# Fitting an antibody to the acidic and nonpolar surface of TB7.3

This site on biotinylated protein TB7.3 from Mycobacterium tuberculosis posed a problem of mixed chemistry. Carboxylates, which are costly to take out of water, lay beside nonpolar side chains and exposed backbone, and one antibody Fv had to accommodate them all. None of the binders here was made or assayed, and their structures and binding outcomes alike are predictions.

Target sequence: AEDVRAEIVASVLEVVVNEGDQIDKGDVVVLLESMKMEIPVLAEAAGTVSKVAVSVGDVIQAGDLIAVIS

Starting Fv: VH: QVQLVQSGAEVKKPGASVKVSCKGSGYPFTALYIHWVRQAPGQRLEWIGEIDPEDGETKYNQKFKGRVTLTVDISASTAYMELSSLRSEDTAVYYCARQMKRGGVYLFDIWGQGTLVTVSS VL: DVVMTQSPLSLPVTPGEPASISCRSSQSLLLSNGRNGLNWYLQKPGQSPQLLIYGASDRFSGVPDRFSGSGSGTDFTLKISRVEAEDVGVYYCMQDDEDSGTFGQGTKVEIK

The predicted pose of the binder on its target:
Amino acid sequence: AEDVRAEIVASVLEVVVNEGDQIDKGDVVVLLESMKMEIPVLAEAAGTVSKVAVSVGDVIQAGDLIAVIS
Amino acid sequence: QVQLVQSGAEVKKPGASVKVSCKGSGYPFTALYIHWVRQAPGQRLEWIGEIDPEDGETKYNQKFKGRVTLTVDISASTAYMELSSLRSEDTAVYYCARQMKRGGVYLFDIWGQGTLVTVSS
Amino acid sequence: DVVMTQSPLSLPVTPGEPASISCRSSQSLLLSNGRNGLNWYLQKPGQSPQLLIYGASDRFSGVPDRFSGSGSGTDFTLKISRVEAEDVGVYYCMQDDEDSGTFGQGTKVEIK
Repeated sequence: AEDVRAEIVASVLEVVVNEGDQIDKGDVVVLLESMKMEIPVLAEAAGTVSKVAVSVGDVIQAGDLIAVIS
Repeated sequence: QVQLVQSGAEVKKPGASVKVSCKGSGYPFTALYIHWVRQAPGQRLEWIGEIDPEDGETKYNQKFKGRVTLTVDISASTAYMELSSLRSEDTAVYYCARQMKRGGVYLFDIWGQGTLVTVSS
Repeated sequence: DVVMTQSPLSLPVTPGEPASISCRSSQSLLLSNGRNGLNWYLQKPGQSPQLLIYGASDRFSGVPDRFSGSGSGTDFTLKISRVEAEDVGVYYCMQDDEDSGTFGQGTKVEIK
């Protein structure tokens, strides 16, 4: 299982995955915005998205959970 | 905003080389691969090759292997395509594009504006 | 080498009417993950290509729902349920894998 977590303070521009999706290593999970830059957050392992913990427009901090891949 | 901005049009003679630049902004430049694609007048899009900006590793369409070199300058967030031994049939618009993977599928989500390279005697 | 073949190559349409574009590949585009490595791009006059559909059937962000894709393996279809003036341009299917990328010939959609 993989916890996908924010590494920086950012706002959520897009949630690319839905709970139940099968995804591969390298798939985009969310797009974040920080300092006017778009930051793609990628899955580091393949699996099923068991949880999506964020929504478009959320402001999140380093360490905050974005999604769980099982 | 994410964008890829390419260098301006070039006019070259047969046998010369051309180097087209592609500057990425609005995202961490090394996070995603850059691909190069061209389109000759009235013809289909044609894939040239790809580069991983993080380590400079490349793959080329065999048609162009030996004549094309892809490089990056990470500090300038810029990718380059150099095509040598130009022929008139190399006249085309050259595009760079950013590769992303979504839902297990690779795709090109952002394209540069294109660079016209004209090869004429 | 993978050969991508589109039909028709020219598609004049009346605004408000549907359009359908076929793409065939010489080899199966079904990936080991069960998805198809087949994308659709639109190149409007004077512009760079833009992504419409990825994985045969998924609309990219911001793409109107009048665009839909279907198919698997070697046969794929892009449909526009009601063509609008802004939809004119050349539509390309593309297979994309790590070793190469191949585009179809393009289908020019124009208003008649």

Binder residues carry H: for the heavy chain or L: for the light chain, while unprefixed residues belong to the target. Numbering is sequential along each chain and follows no antibody scheme.

In the starting model, the first heavy-chain binding loop, CDR-H1, lay along target Met37, Glu38 and Ile39. CDR-H3 met the loop from Asp24 to Val28 and reached Glu14 and Val16, while the light chain made little contact. At each step a script edited the best design so far, called the reference.

## The heavy-chain loops and their neighbours

The first step was H:G104S in CDR-H3, where the glycine backbone hydrogen-bonded to target Asp27. Predicted affinity after the edit stood above that of the reference. Serine kept the backbone bond and also engaged Asp27 through its hydroxyl, which probably outweighed the loss of a hydrogen bond between L:Asn33 and Asp24. This variant became the reference.

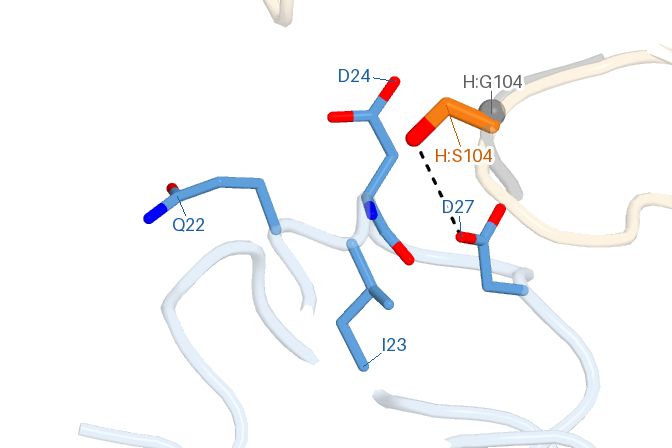
H:G104S is shown with target Gln22, Ile23, Asp24 and Asp27, with the old residue in gray, the new in orange and the target residues in blue. The close-ups each come from a single predicted structure, whose polar contacts are dashed; the discussion ignores those that don't recur across predictions.

Step two combined H:G26V/H:L32E/H:R98K. In CDR-H1, H:Gly26 shared a backbone hydrogen bond with Glu38 and H:Leu32 rested against Pro40. H:Arg98 of CDR-H3 only grazed Glu38 in this reference. The edits left the Fv a far weaker predicted binder and were discarded. No reliable bound arrangement emerged. Valine may have strained a backbone shape that suited glycine, or glutamate may have been a poor partner for the proline ring, but the effects could not be separated.

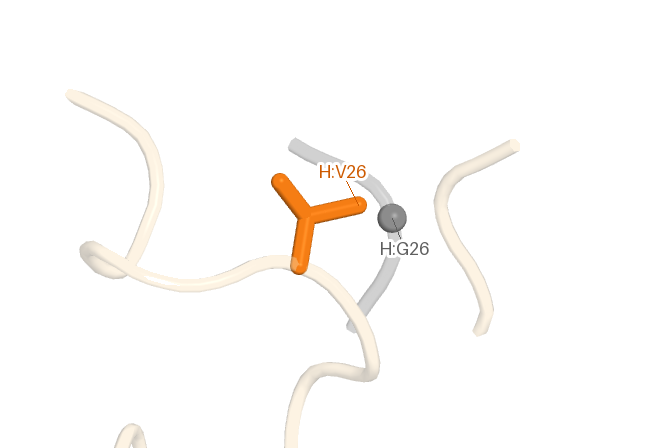
H:G26V is shown with the reference overlaid on the variant's pose and no target residue near enough to draw.

Step three, H:Y27I, replaced a CDR-H1 tyrosine that lightly brushed Met37 and Glu38. In the computational screen, it was predicted to weaken binding greatly, and the tyrosine stayed. The variant's position on the target was uncertain. Such faint contacts did not explain so large a loss, although the ring may have supported the shape of its own loop.

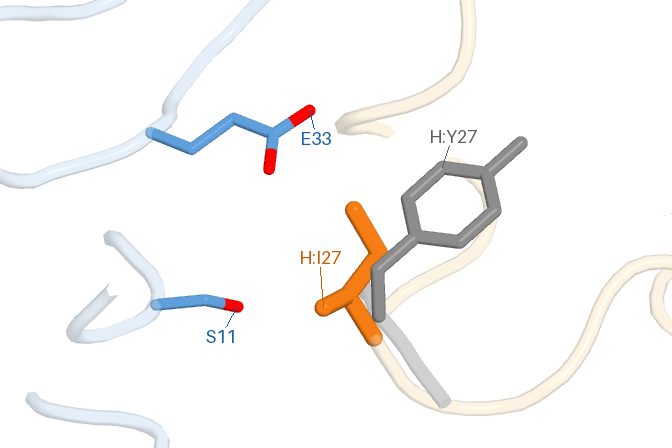
H:Y27I is shown near target Ser11 and Glu33, with the reference overlaid on the variant's pose.

Step four was H:P28H/H:R102N/L:R35K. H:Pro28 in CDR-H1 lay against Met37 and Ile39, H:Arg102 in CDR-H3 formed a salt bridge with Glu14 and leaned on Val16, and L:Arg35 in CDR-L1 just reached Asp21. Introduced together, the edits were a large setback for predicted binding and were dropped. The model offered no trustworthy contacts. Losing the salt bridge was a plausible cause, but no single edit could be blamed.

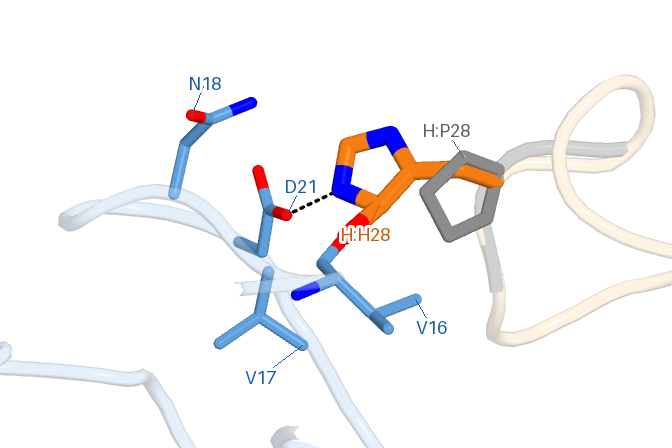
H:P28H is shown near target Val16, Val17, Asn18 and Asp21, with the reference overlaid on the variant's pose.

Step five, H:R102Q, changed only the arginine that touched Glu14 and Val16. The computed affinity trailed that of the reference by a wide margin, so arginine remained. The variant could not be placed with confidence. Glutamine is polar but shorter and uncharged, so it probably gave up the salt bridge without offering Val16 a good nonpolar partner.

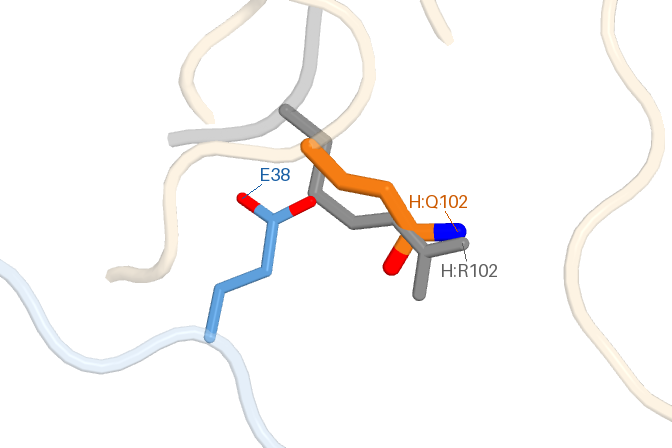
H:R102Q is shown near target Glu38, with the reference overlaid on the variant's pose.

Step six, L:D96E, lengthened an acidic CDR-L3 residue that had no consistent contact with the target. Against the reference, the variant roughly tied on predicted affinity and was not kept. Glutamate found no lasting partner either, which likely explained the indifference. Elsewhere, H:Asp109 came near the similarly charged Glu38 without an evident net cost.

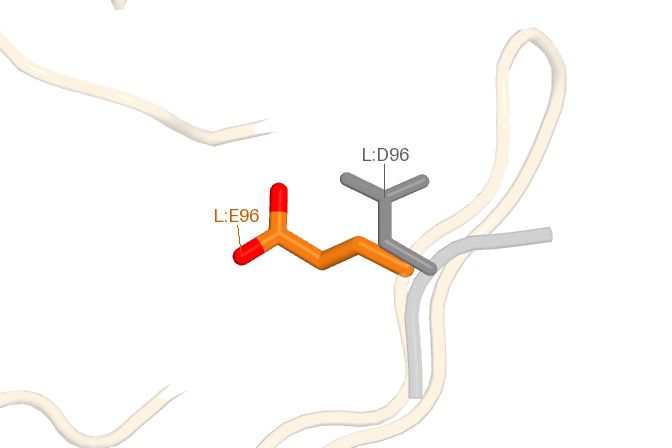
L:D96E is shown with no target residue near enough to draw.

Step seven, H:G103Y, put a large ring on a CDR-H3 position that had scarcely touched Asp27. Modelled affinity after the edit stood far below that of the reference, and glycine was retained. With no dependable structure for the complex, the cause stayed open. Tyrosine may have been too bulky for the loop as it then sat.

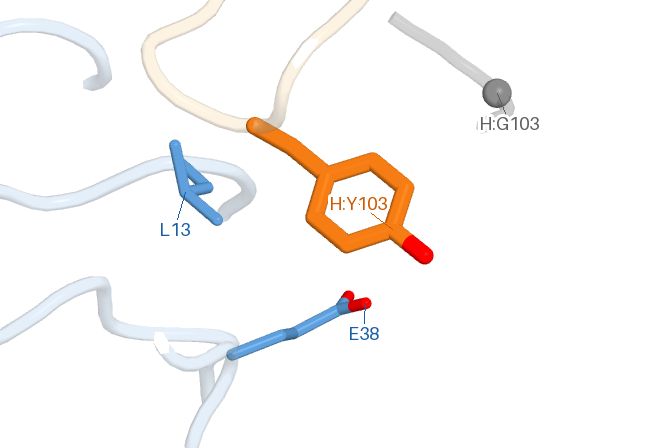
H:G103Y is shown near target Leu13 and Glu38, with the reference overlaid on the variant's pose.

## The Met37 to Pro40 stretch and the Asp24 loop

Step eight combined H:P28I/H:R102V/H:S104K. The proline touched Met37 and Ile39, the arginine engaged Glu14 and Val16, and the serine hydrogen-bonded to Asp27. The edits left the Fv a stronger predicted binder, and all three entered the reference.

H:Ile28 touched Ile39 and made a backbone hydrogen bond with Glu38, consistent with its having the amide hydrogen that proline lacks. H:Val102 kept the Val16 contact but lost the salt bridge. H:Lys104 lay along Gln22, Ile23 and Asp24, formed a salt bridge with Asp24 and kept the backbone bond to Asp27. Nearby, H:Tyr27 settled against Glu38 and H:Ala31 against Pro40, while H:Lys101 traded a hydrogen bond to the Lys25 backbone for a salt bridge with Asp27. The gain belonged to the combination, which could have concealed an unfavorable edit.

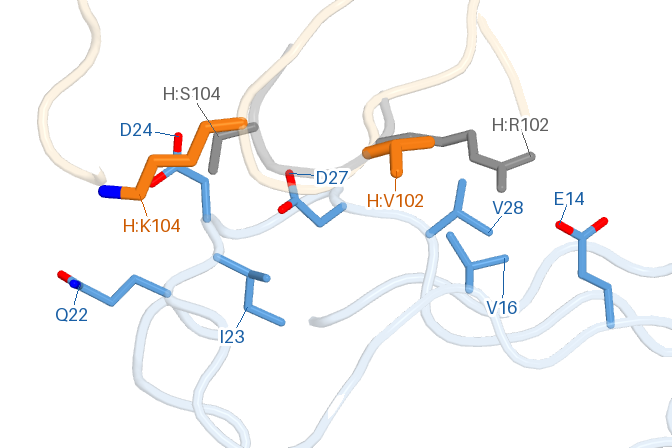
H:S104K/H:R102V is shown with target Glu14, Val16, Gln22, Ile23, Asp24, Asp27 and Val28.

Step nine, H:I28Y, replaced the isoleucine that touched Ile39 and bonded to the Glu38 backbone. In the screen, this edit was predicted to strengthen binding, and it was carried forward. Tyrosine preserved those interactions and also reached Met37. Its broad ring probably covered this nonpolar patch better than the compact isoleucine had.

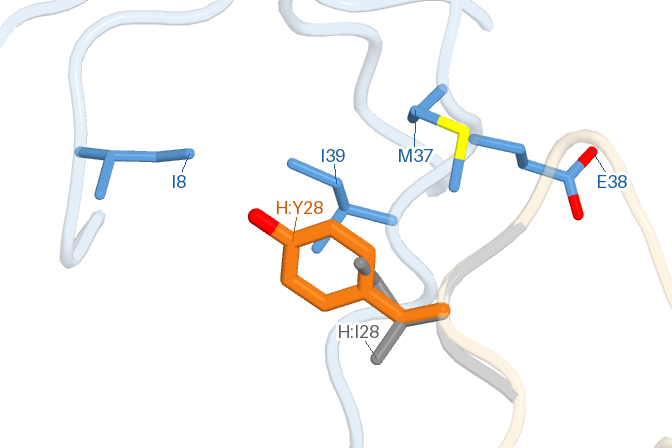
H:I28Y is shown with target Ile8, Met37, Glu38 and Ile39.

Step ten was H:Y28P/H:A31I/H:K104S. The tyrosine engaged Met37 through Ile39, the alanine sat against Pro40, and the lysine spanned Gln22 through Asp24 while its backbone bonded to Asp27. Introduced into this binder, the set was a severe setback for predicted binding and was not adopted. No convincing complex resulted. Proline and serine had both served in an earlier reference, but alongside H:Arg102 and H:Ala31. Lost contacts, crowding by isoleucine, or both could have been responsible here.

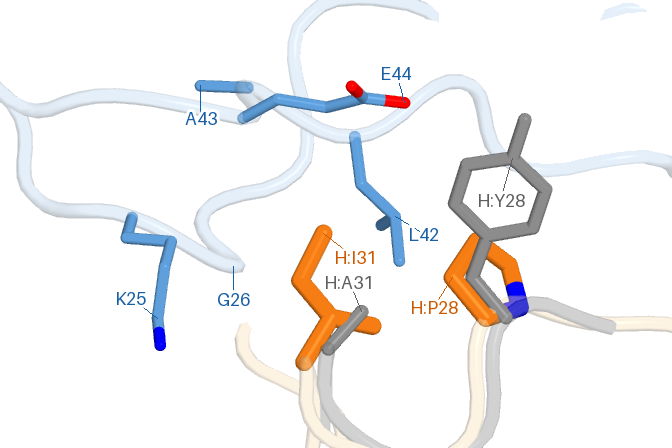
H:A31I/H:Y28P is shown near target Lys25, Gly26, Leu42, Ala43 and Glu44, with the reference overlaid on the variant's pose.

Step eleven made H:Y28P alone, replacing the residue that covered Met37 and Ile39 and paired with the Glu38 backbone. The predicted affinity conferred by proline trailed far behind that of the reference, so tyrosine stayed. Proline touched only Ile39. The contacts of H:Tyr27 with Glu38, H:Ala31 with Pro40 and H:Lys101 with target Gly26 also disappeared, and H:Asp109 approached the negative Glu38. The ring and backbone bond at H:Tyr28 therefore seemed to help seat the surrounding residues too.

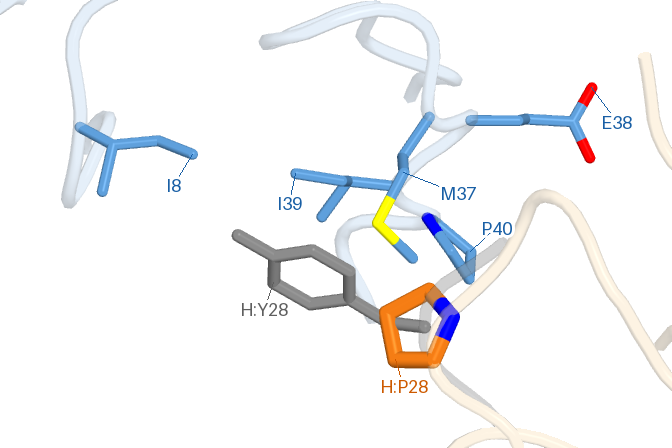
H:Y28P is shown with target Ile8, Met37, Glu38, Ile39 and Pro40.

Step twelve, H:K104G, removed the side chain that lay along Gln22, Ile23 and Asp24 and paired with the Asp24 charge. Against the reference, the variant lost heavily on computed affinity and was set aside. Glycine held only the backbone bond to Asp27. H:Lys101 switched from its Asp27 salt bridge back to the Lys25 backbone, and L:Asn33 lost hold of Gln22. The lysine side chain appeared important, but deleting it could not distinguish its charge from its bulk.

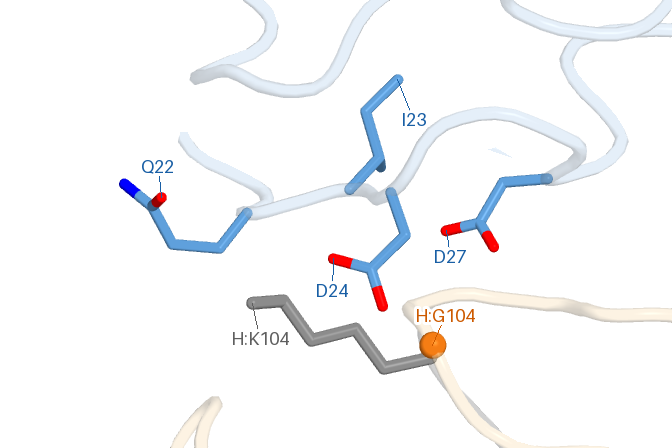
H:K104G is shown with target Gln22, Ile23, Asp24 and Asp27.

## The surface around Gln22

Step thirteen, H:G103H, changed a glycine whose backbone by then hydrogen-bonded to Asp27. Predicted affinity after the edit stood about level with that of the reference, which was retained. Histidine hydrogen-bonded to Asp21 and the Val16 backbone, and H:Lys101 regained its bond to the Lys25 backbone, but L:Asn33 left Gln22. The new bonds may only have repaid the cost of shedding water and rearranging. This position could evidently accept a ring, although the earlier tyrosine differed in both size and sequence background.

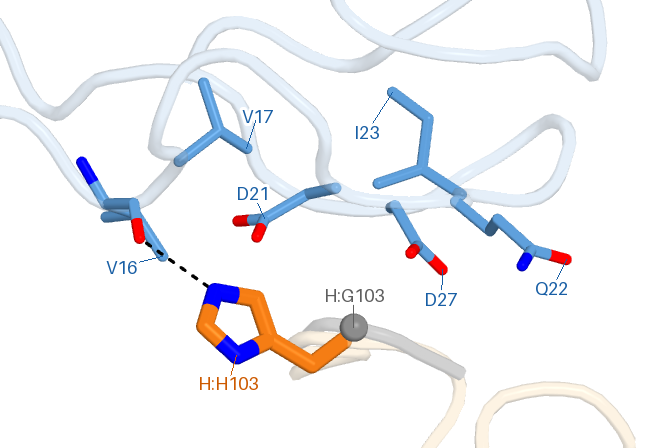
H:G103H is shown with target Val16, Val17, Asp21, Gln22, Ile23 and Asp27.

Step fourteen, L:N33G, trimmed a CDR-L1 asparagine that rested on Gln22 and hydrogen-bonded to its backbone. The edit left the Fv about as good a predicted binder and was not carried forward. Glycine made only glancing contact with Gln22. The asparagine's bond was probably worth little, as is common where water can readily substitute.

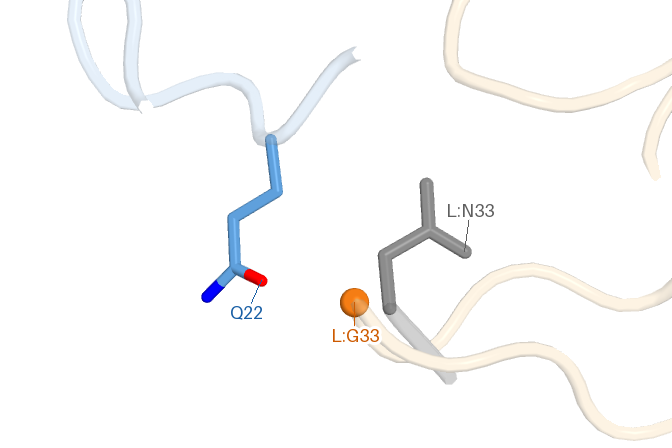
L:N33G is shown with target Gln22.

Step fifteen, H:K104F, put an uncharged ring in place of the lysine that covered Gln22 through Asp24 and formed a salt bridge with Asp24. In the screen, it was predicted to leave binding essentially unchanged, so lysine stayed. Phenylalanine covered the same residues and kept the backbone bond to Asp27, without the salt bridge. H:Lys101 again exchanged its Asp27 bridge for the Lys25 backbone, and L:Asn33 lost its hydrogen bond to Gln22. Read beside the glycine result, this suggested that covering the surface mattered and that a ring could compensate for the missing charge.

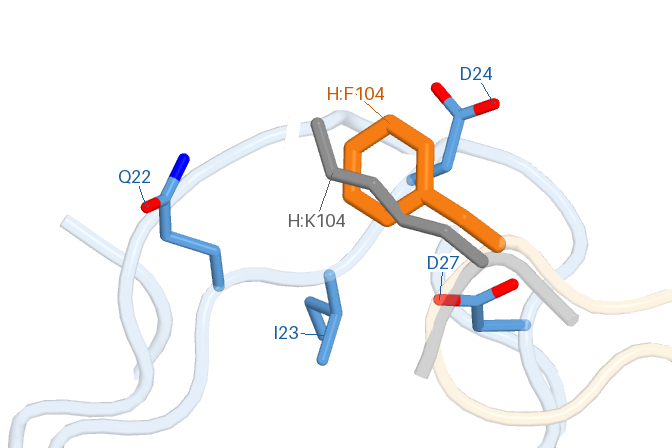
H:K104F is shown with target Gln22, Ile23, Asp24 and Asp27.

## From Glu14 across to Pro40

Step sixteen, H:V102R, returned arginine to a position where valine touched only Val16. Introduced into this binder, the edit was an improvement for predicted binding and gave a new reference. Arginine kept the Val16 contact and restored the Glu14 salt bridge. H:Met100 also reached Leu31, while H:Lys101 lost its bridge to Asp27. Arginine probably suited this spot because it offered both a hydrocarbon stem and a charged tip. In hindsight, step eight may have gained despite its valine.

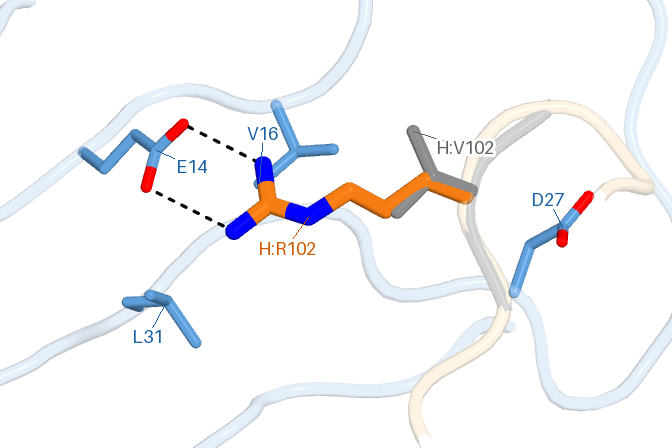
H:V102R is shown with target Glu14, Val16, Asp27 and Leu31.

Step seventeen was H:Y28T/H:A31N/H:M100S. The tyrosine engaged Met37 through Ile39, the alanine touched Pro40, and the CDR-H3 methionine lay against Val28 and Leu31. The modelled affinity trailed that of the reference by a long way, and the edits were rejected. The bound geometry was too uncertain to interpret. Each edit put a small polar side chain where nonpolar contact had been, a likely liability, though their individual shares were unknown.

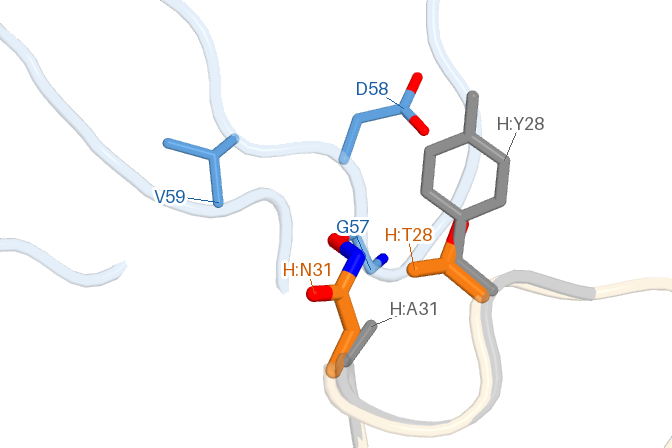
H:A31N/H:Y28T is shown near target Gly57, Asp58 and Val59, with the reference overlaid on the variant's pose.

## The interface as a whole

The best design was the reference from step sixteen. It differed from the start only by H:P28Y/H:G104K, yet its predicted binding was far better and its interface was modelled with confidence.

Final Fv: VH: QVQLVQSGAEVKKPGASVKVSCKGSGYYFTALYIHWVRQAPGQRLEWIGEIDPEDGETKYNQKFKGRVTLTVDISASTAYMELSSLRSEDTAVYYCARQMKRGKVYLFDIWGQGTLVTVSS VL: DVVMTQSPLSLPVTPGEPASISCRSSQSLLLSNGRNGLNWYLQKPGQSPQLLIYGASDRFSGVPDRFSGSGSGTDFTLKISRVEAEDVGVYYCMQDDEDSGTFGQGTKVEIK

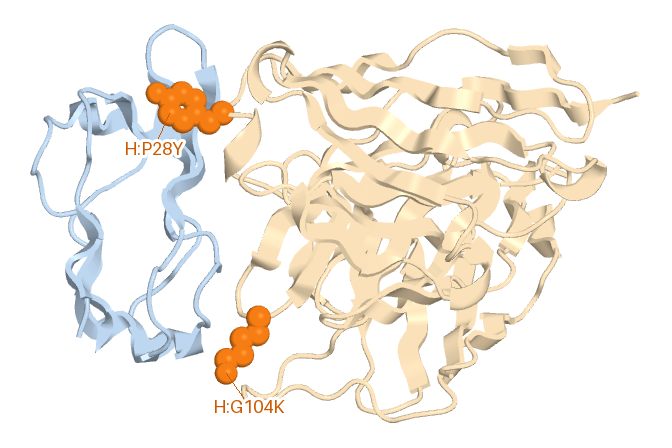
The whole final complex is shown with the target in pale blue, the binder in pale orange and the H:P28Y/H:G104K side chains as orange spheres.

The predictions favored an interface carried by CDR-H1 and CDR-H3. In CDR-H1, they preferred the aromatic H:Tyr28 over target Met37 and Ile39, with its backbone and that of H:Gly26 bonded to Glu38. H:Tyr27 and the H:Arg98 salt bridge also met Glu38, while nonpolar H:Ala31 and H:Leu32 met Pro40, though of these four only the tyrosine was edited alone.

In CDR-H3, they favored the long, positive H:Arg102 for Glu14 and Val16, and a large side chain, lysine or phenylalanine, at H:104 to cover Gln22 through Asp24. H:Met100 supplied nonpolar contact with Val28 and Leu31, and H:Lys101 engaged Asp24 and the Val28 backbone, although no step isolated either. Single light-chain edits made little difference.

The predictions argued against proline at H:28, isoleucine at H:27, glutamine at H:102, glycine at H:104 and, in the background tried, tyrosine at H:103. They also disfavored replacing several nonpolar contacts at once with small polar side chains.